# Tuning a minibinder against an FHA domain

The target is an FHA domain protein from Butyrivibrio crossotus.

Target sequence: MDSESLNKRGYIEGIRGVYAGYIIELEQGEQLIIGSSGSEANLVIRSDNVSSMHCVITCNGIVGSYIVTDFSKEGTYLSDGTRLSYGNPAIVPANTIVYIGDIENAFKVR

Starting binder: MIEEIIKKLKKGLKILEKKIKNGESKSLKTQILYHANRAMLLYLKARTKNKKLYKKAFKKYKKILKKYAKKNKNKIKIRKKKQ

In silico complex, binder last:
């Protein structure tokens, strides 16, 4: 039986915006906090359409999936057309694109 | 199924609780894993029940996320895609 591996890594690809062409690596427990404020986010997008602490993306080895949690005013959207409900964690399949505020800031969870 | 995810979360939380009892409570990584997964568990259990416990757990998670952002600002690994 596979160990209860908390070592599974997540890979989040910048598709559009200031991080287009970049890969973000997430280990278990790392929180990718996307937002417009450098004091509240560790991945900064300075835009009027991005909240100071906009959303959090994790690779959750217990659930076996990416988890995206919205904390924004402007919205966090998935490529399937879903707007995430504030404060409700979403289980997000690999290859989903996550939009931060609008279509100009997009990340793909691999 | 949701029930399978709940079972996995309960098991994972027991491991995290053991780490906390063994003196790993000072680790921000262990604390944020615990609060994130506890909030997720309560959210899934509250889909048909009491949403108040879930909201309280997520408040705690959001609070520790702000602390995490300050301490881990330069630790997120970002690199260019390979050609």
């Amino acid at each position: 039986m596979d160990s209860e591996s908390l070592n599974k890594r997540g890979y989040i690809e910048g598709i559009r915006g200031v991080y287009a062409g970049y890969i973000i690596e997430l280990e278990q427990g790392e929180q990718l906090i996307i937002g417009s404020s450098g004091s509240e986010a560790n991945l900064v997008i300075r835009s009027d359409n991005v909240s100071s602490m906009h959303c959090v993306i994790t690779c959750n080895g217990i659930v076996g999936s990416y988890i995206v949690t919205d904390f924004s005013k402007e919205g966090t959207y998935l490529s399937d057309g879903t707007r995430l409900s504030y404060g409700n964690p979403a289980i997000v399949p690999a290859n989903t694109i996550v939009y931060i505020g609008d279509i100009e800031n997009a990340f793909k969870v691999r | 199924m949701i029930e399978e995810i709940i079972k996995k979360l309960k098991k994972g939380l027991k491991i995290l609780e053991k780490k906390i009892k063994n003196g790993e409570s000072k680790s921000l990584k262990t604390q944020i894993l615990y609060h994130a997964n506890r909030a997720m568990l309560l959210y899934l259990k509250a889909r048909t029940k009491n949403k108040k416990l879930y909201k309280k757990a997520f408040k705690k998670y959001k609070k520790i996320l702000k602390k995490y952002a300050k301490k881990n600002k330069n630790k997120i690994k970002i690199r260019k895609k390979k050609q």

All structures and binding effects here are computed predictions, not measurements.

## Design 1

Mutating the binder's Asn37 to Leu and Leu65 to Ala was expected to reduce affinity sharply. Asn37 had hydrogen-bonded to target Asn60, while Leu65, in the third helix, had nestled among target Gln31, Ile33, Met53, Val56 and Phe71. Leucine cannot make that bond and alanine fills little space, but the mutant could not be placed reliably, so the cause is uncertain.

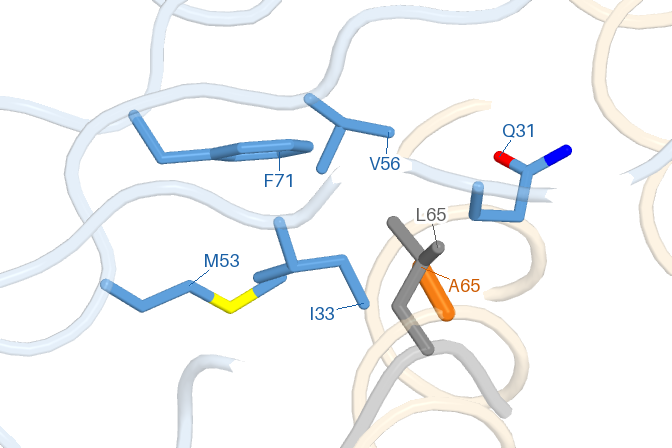
Leu65 to Ala near target Ile33, Met53 and Phe71, with the old side chain gray, the new one orange and target residues blue. These views use one predicted model apiece and draw its polar contacts as dashes; the text follows the consensus of the predictions, so the two can differ.

## Design 2

Ile32 to Val left predicted affinity about the same. Both side chains reached from the second helix to target Gln31, suggesting that isoleucine's extra carbon added little. The starting binder remained the baseline.

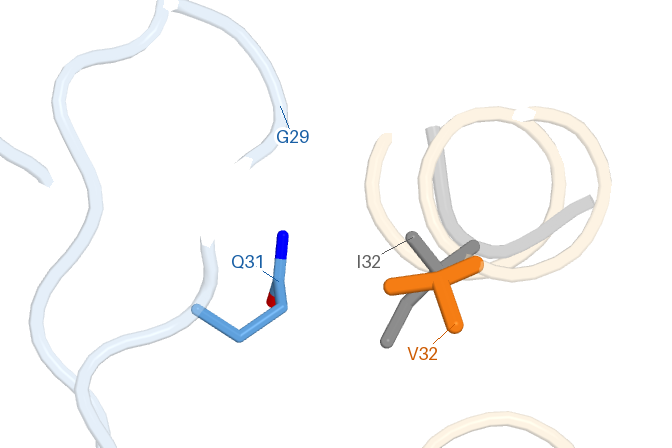
Ile32 to Val beside target Gly29 and Gln31.

## Design 3

Leu33 to Phe was expected to enhance affinity. The larger ring kept this second-helix position against target Gly29 and extended to target Ile62. That added hydrophobic contact may have outweighed losses elsewhere, including the salt bridge from binder Arg79 to target Glu25. This became the baseline.

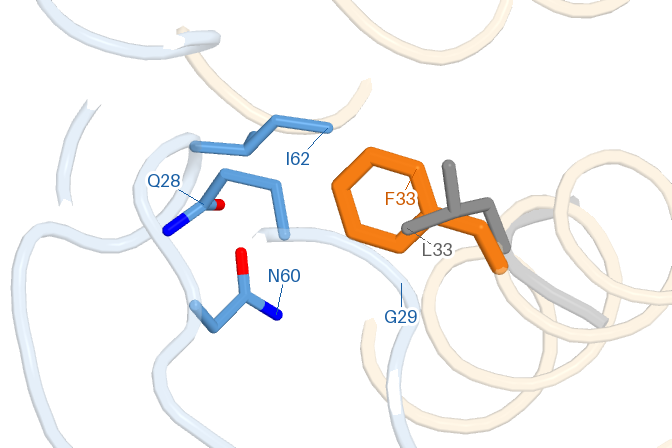
Leu33 to Phe near target Gly29 and Ile62.

## Design 4

Phe33 to Asn together with Ile76 to Leu brought a further expected gain in affinity. Asn33 traded target Ile62 for Glu30, putting a polar group beside an acidic loop. In the loop before the binder's strand, Ile76 had touched target Asn42; leucine also reached the hydrophobic Leu32 and Leu43. Either mutation could have helped, and both were carried forward.

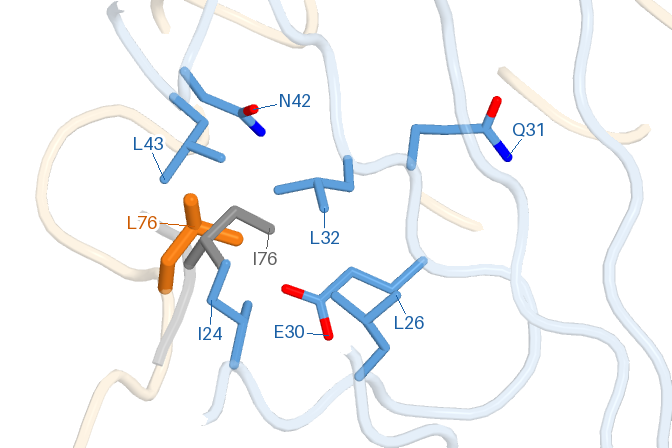
Ile76 to Leu near target Leu32, Asn42 and Leu43.

## Design 5

Pairing Ile15 to Val with Tyr43 to Phe was expected to reduce affinity. In the first helix, the shorter valine lost hold of target Ile62. In the second, phenylalanine lay against target Asn88 and Pro89 but lacked the hydroxyl that had bonded to the target's Gly87 backbone. Both losses could have mattered, and the baseline stayed.

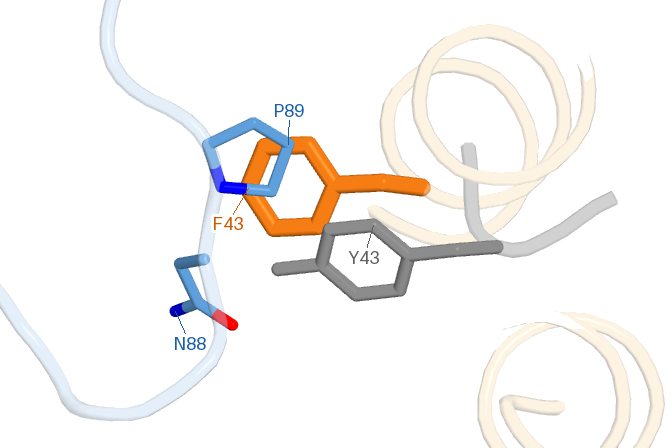
Tyr43 to Phe near target Asn88 and Pro89, with the old binder overlaid on the new pose.

## Design 6

With Ile5 to Thr and Tyr43 to Phe, predicted affinity fell below the baseline. Ile5, in the first helix, had rested on target Ile91, whereas the smaller, more polar threonine only grazed Ile67 and Ile91. Phe43 again gave up the bond to target Gly87. Neither mutation was kept.

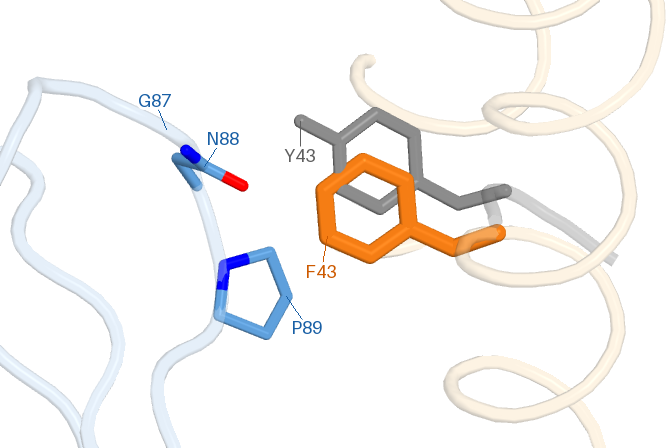
Tyr43 to Phe beside target Gly87, Asn88 and Pro89.

## Design 7

Leu65 to Tyr plus Lys81 to Glu was expected to reduce affinity greatly. Of leucine's target neighbors, tyrosine retained only Ile33, perhaps because its ring fitted poorly. Near the binder's tail, Glu81 exchanged a salt bridge with target Glu13 for one with Arg110. That seems a fair trade, making position 65 the likelier, though unconfirmed, culprit. The pair was dropped.

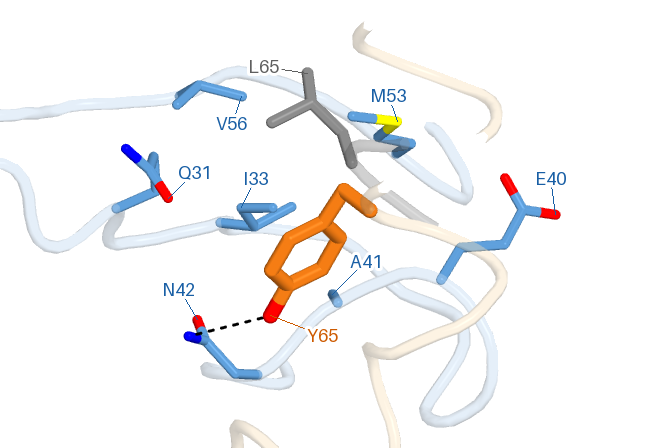
Leu65 to Tyr near target Ile33, Met53 and Val56.

## Design 8

Lys8 to Val and Gly12 to Ile, both in the first helix, were together expected to enhance affinity. Val8 gave up a backbone hydrogen bond with target Asn60 and contact with Val63 and Ile91, settling against Leu6, Asn60 and Gly61. Ile12 supplied a side chain where glycine had none, meeting target Gln28 and Asn60.

Nearby, binder Asn33 gained a hydrogen bond to target Glu27, and binder Asn37 bonded to target Gln31 and Asn60. The nonpolar pair may have seated both helices better, and this became the baseline.

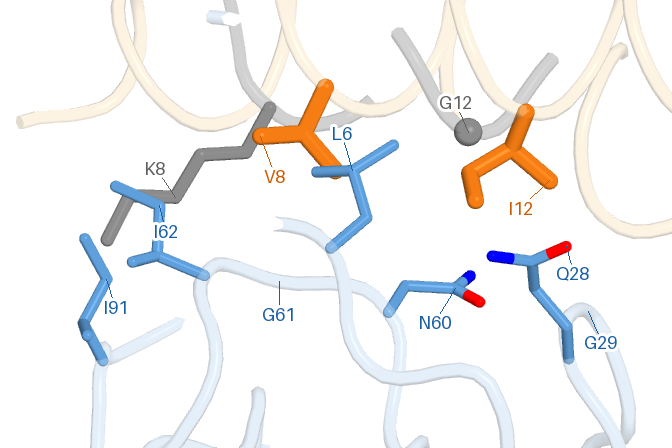
Lys8 to Val and Gly12 to Ile near target Leu6, Gln28, Asn60 and Gly61.

## Design 9

Lower affinity was predicted for Tyr43 to Phe combined with Lys80 to Ile. Phe43 touched target Pro89 but lost the Gly87 bond. On the binder's strand, isoleucine lay against target Tyr22 just as lysine had. The missing hydroxyl is a recurring suspect, although it was never removed alone. The baseline held.

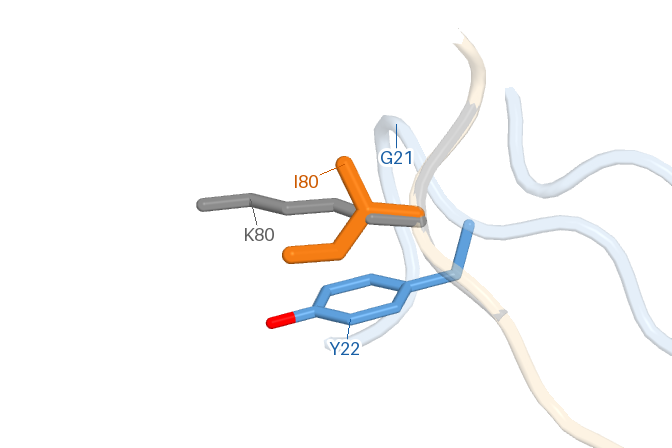
Lys80 to Ile beside target Gly21 and Tyr22.

## Design 10

Ile5 to Thr with Ile78 to Gly produced a large expected drop in affinity. Thr5 kept target Ile67 but lost Pro89 and Ile91. Gly78 removed the side chain that had covered target Tyr22 and Ile24, and its flexibility may also have loosened the binder's strand. Both mutations stripped away hydrophobic contact, and both were discarded.

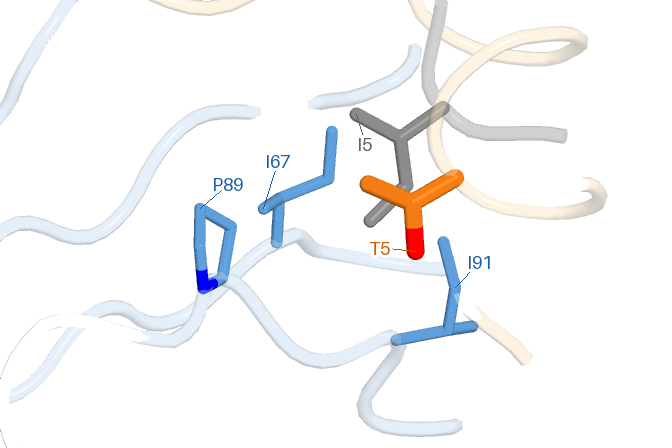
Ile5 to Thr near target Ile67, Pro89 and Ile91.

## Design 11

Changing Lys29 to Gln and Arg47 to Met was expected to reduce affinity substantially. Each removed a positive charge from the second helix. Gln29 still touched target Glu30 but lost the salt bridge to it and the contact with Glu27. Met47, like arginine, met target Asn88. Weaker attraction to this acidic target is a plausible explanation. The baseline was unchanged.

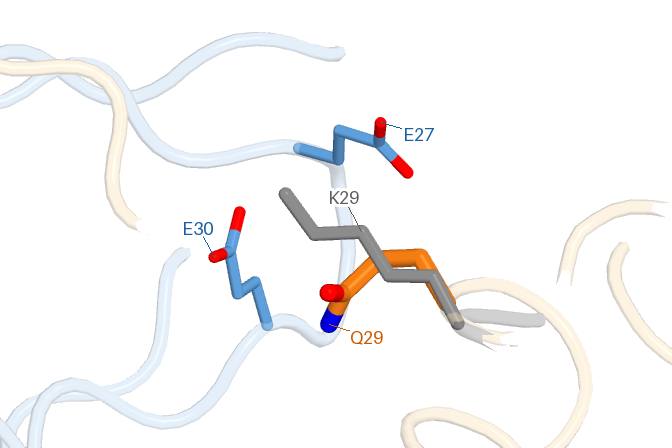
Lys29 to Gln beside target Glu27 and Glu30.

## Design 12

Ile15 to Val alongside Lys82 to Pro lowered predicted affinity. Ile15 had only brushed target Leu6 and Gln28, and valine brushed just Gln28. Neither residue at binder position 82 made lasting contact. These local changes explain little, and the pair was not retained.

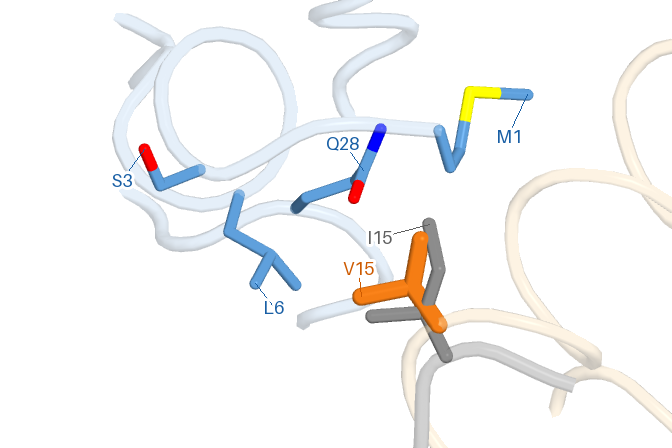
Ile15 to Val near target Leu6 and Gln28.

## Design 13

A steep loss of affinity was expected from Asn33 to Tyr with Lys77 to Arg. Tyr33 hydrogen-bonded to target Glu30 in place of Glu27. Arg77 preserved the strand's backbone bond to target Glu25, moved its salt bridge from Glu25 to Glu27, and remained near the like-charged Arg9. These swaps do not clearly explain the loss, especially since an aromatic ring at position 33 had helped earlier. The baseline stood.

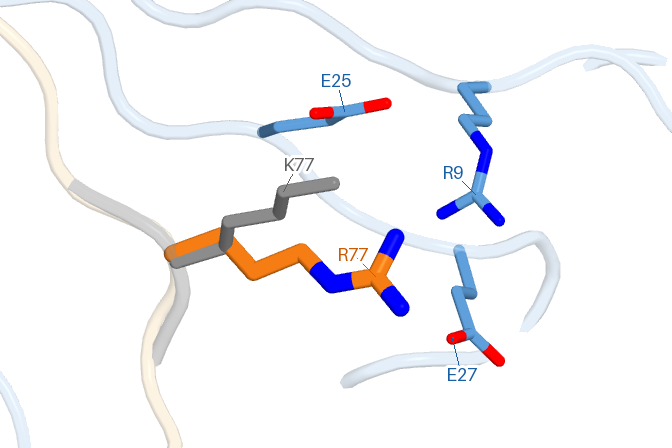
Lys77 to Arg near target Arg9, Glu25 and Glu27.

## Design 14

On its own, Tyr68 to Phe was expected to reduce affinity. This third-helix tyrosine had hydrogen-bonded to the target's Gln31 backbone while leaning on Gln31 and Ile33. Phenylalanine held no stable contact, suggesting that the hydroxyl anchored the whole ring. Tyrosine stayed.

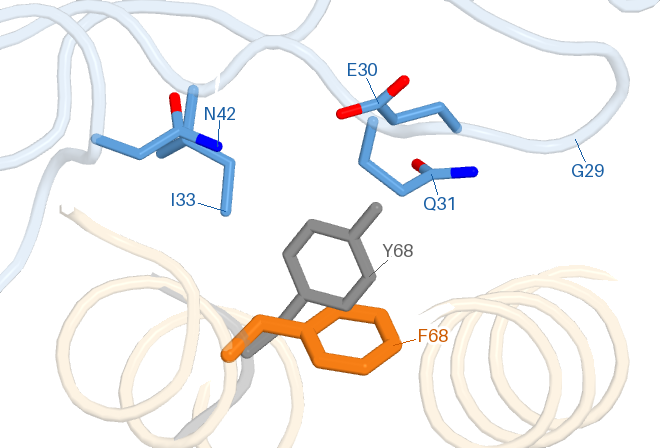
Tyr68 to Phe near target Gln31 and Ile33.

## Design 15

Predicted affinity declined with Val8 to Leu and Arg47 to Gln. The longer leucine left target Leu6, Asn60 and Gly61 for Ile62 and Ile91, while Gln47 hydrogen-bonded to target Asn88. Binder Asn33 and Asn37 lost their bonds to target Glu27 and Gln31, respectively. Shifted helices or the missing charge could be responsible, and neither mutation was adopted.

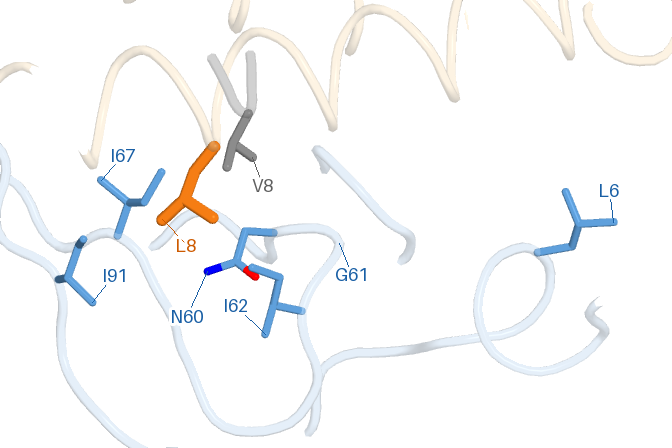
Val8 to Leu among target Leu6, Asn60, Ile62 and Ile91.

## Design 16

Reverting Leu76 to Ile was expected to reduce affinity. Isoleucine touched target Glu30, Leu32 and Asn42 but no longer reached Leu43. Because the two residues are isomers, this points to shape: leucine branches farther from the backbone and apparently fits the site better. Leucine was retained.

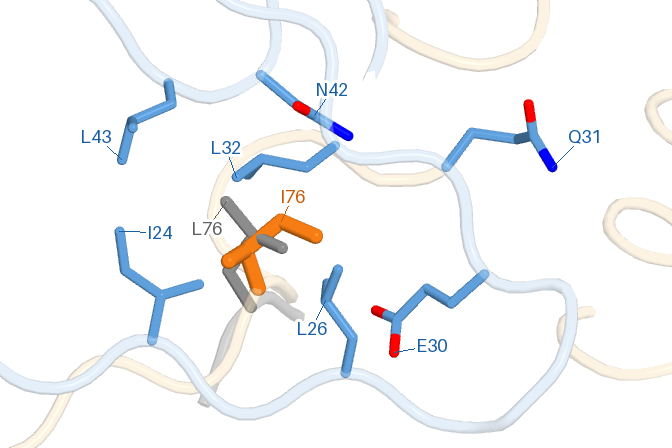
Leu76 to Ile near target Leu32, Asn42 and Leu43.

## What this target wants

Design 8 was the best overall, carrying Lys8 to Val, Gly12 to Ile, Leu33 to Asn and Ile76 to Leu. It was expected to bind far more tightly than the starting binder, and its interface was modeled with confidence.

Final binder: MIEEIIKVLKKILKILEKKIKNGESKSLKTQINYHANRAMLLYLKARTKNKKLYKKAFKKYKKILKKYAKKNKNKLKIRKKKQ

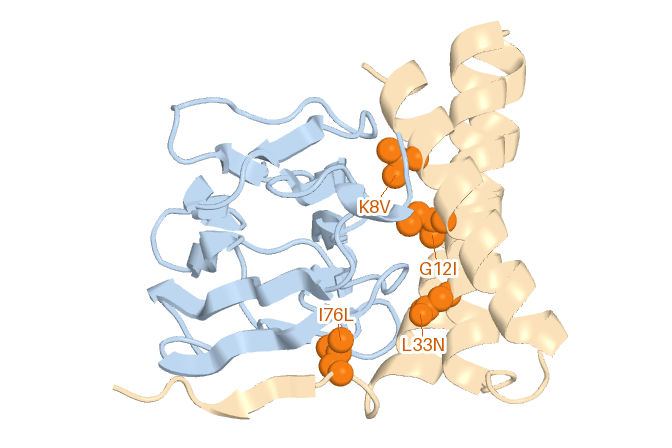
The final complex, with the target pale blue, the binder pale orange and side chains that differ from the start as orange spheres.

The predictions favor well-fitted hydrophobic side chains on the binder: Leu76 against target Leu32 and Leu43, Leu65 against Ile33, Met53 and Phe71, Ile78 over Tyr22 and Ile24, and Ile5 against Ile67, Pro89 and Ile91. Binder Val8 and Ile12 were favored together around target Asn60.

They also favor polar anchors. Binder Tyr68 and Tyr43 bonded to the target backbone at Gln31 and Gly87, while binder Asn33 and Asn37 engaged the target's Glu27 to Gln31 stretch and Asn60. Binder Lys29, Lys77, Arg79 and Lys81 met target glutamates, and the binder's short strand paired with the target backbone from Gly21 to Glu25.

The clearest changes to avoid, each tested alone, are phenylalanine at binder position 68 and isoleucine at 76. Paired mutations argue more tentatively against removing the Tyr43 hydroxyl, shrinking Ile5, Ile15 or Ile78, resizing Leu65, or neutralizing Lys29 and Arg47.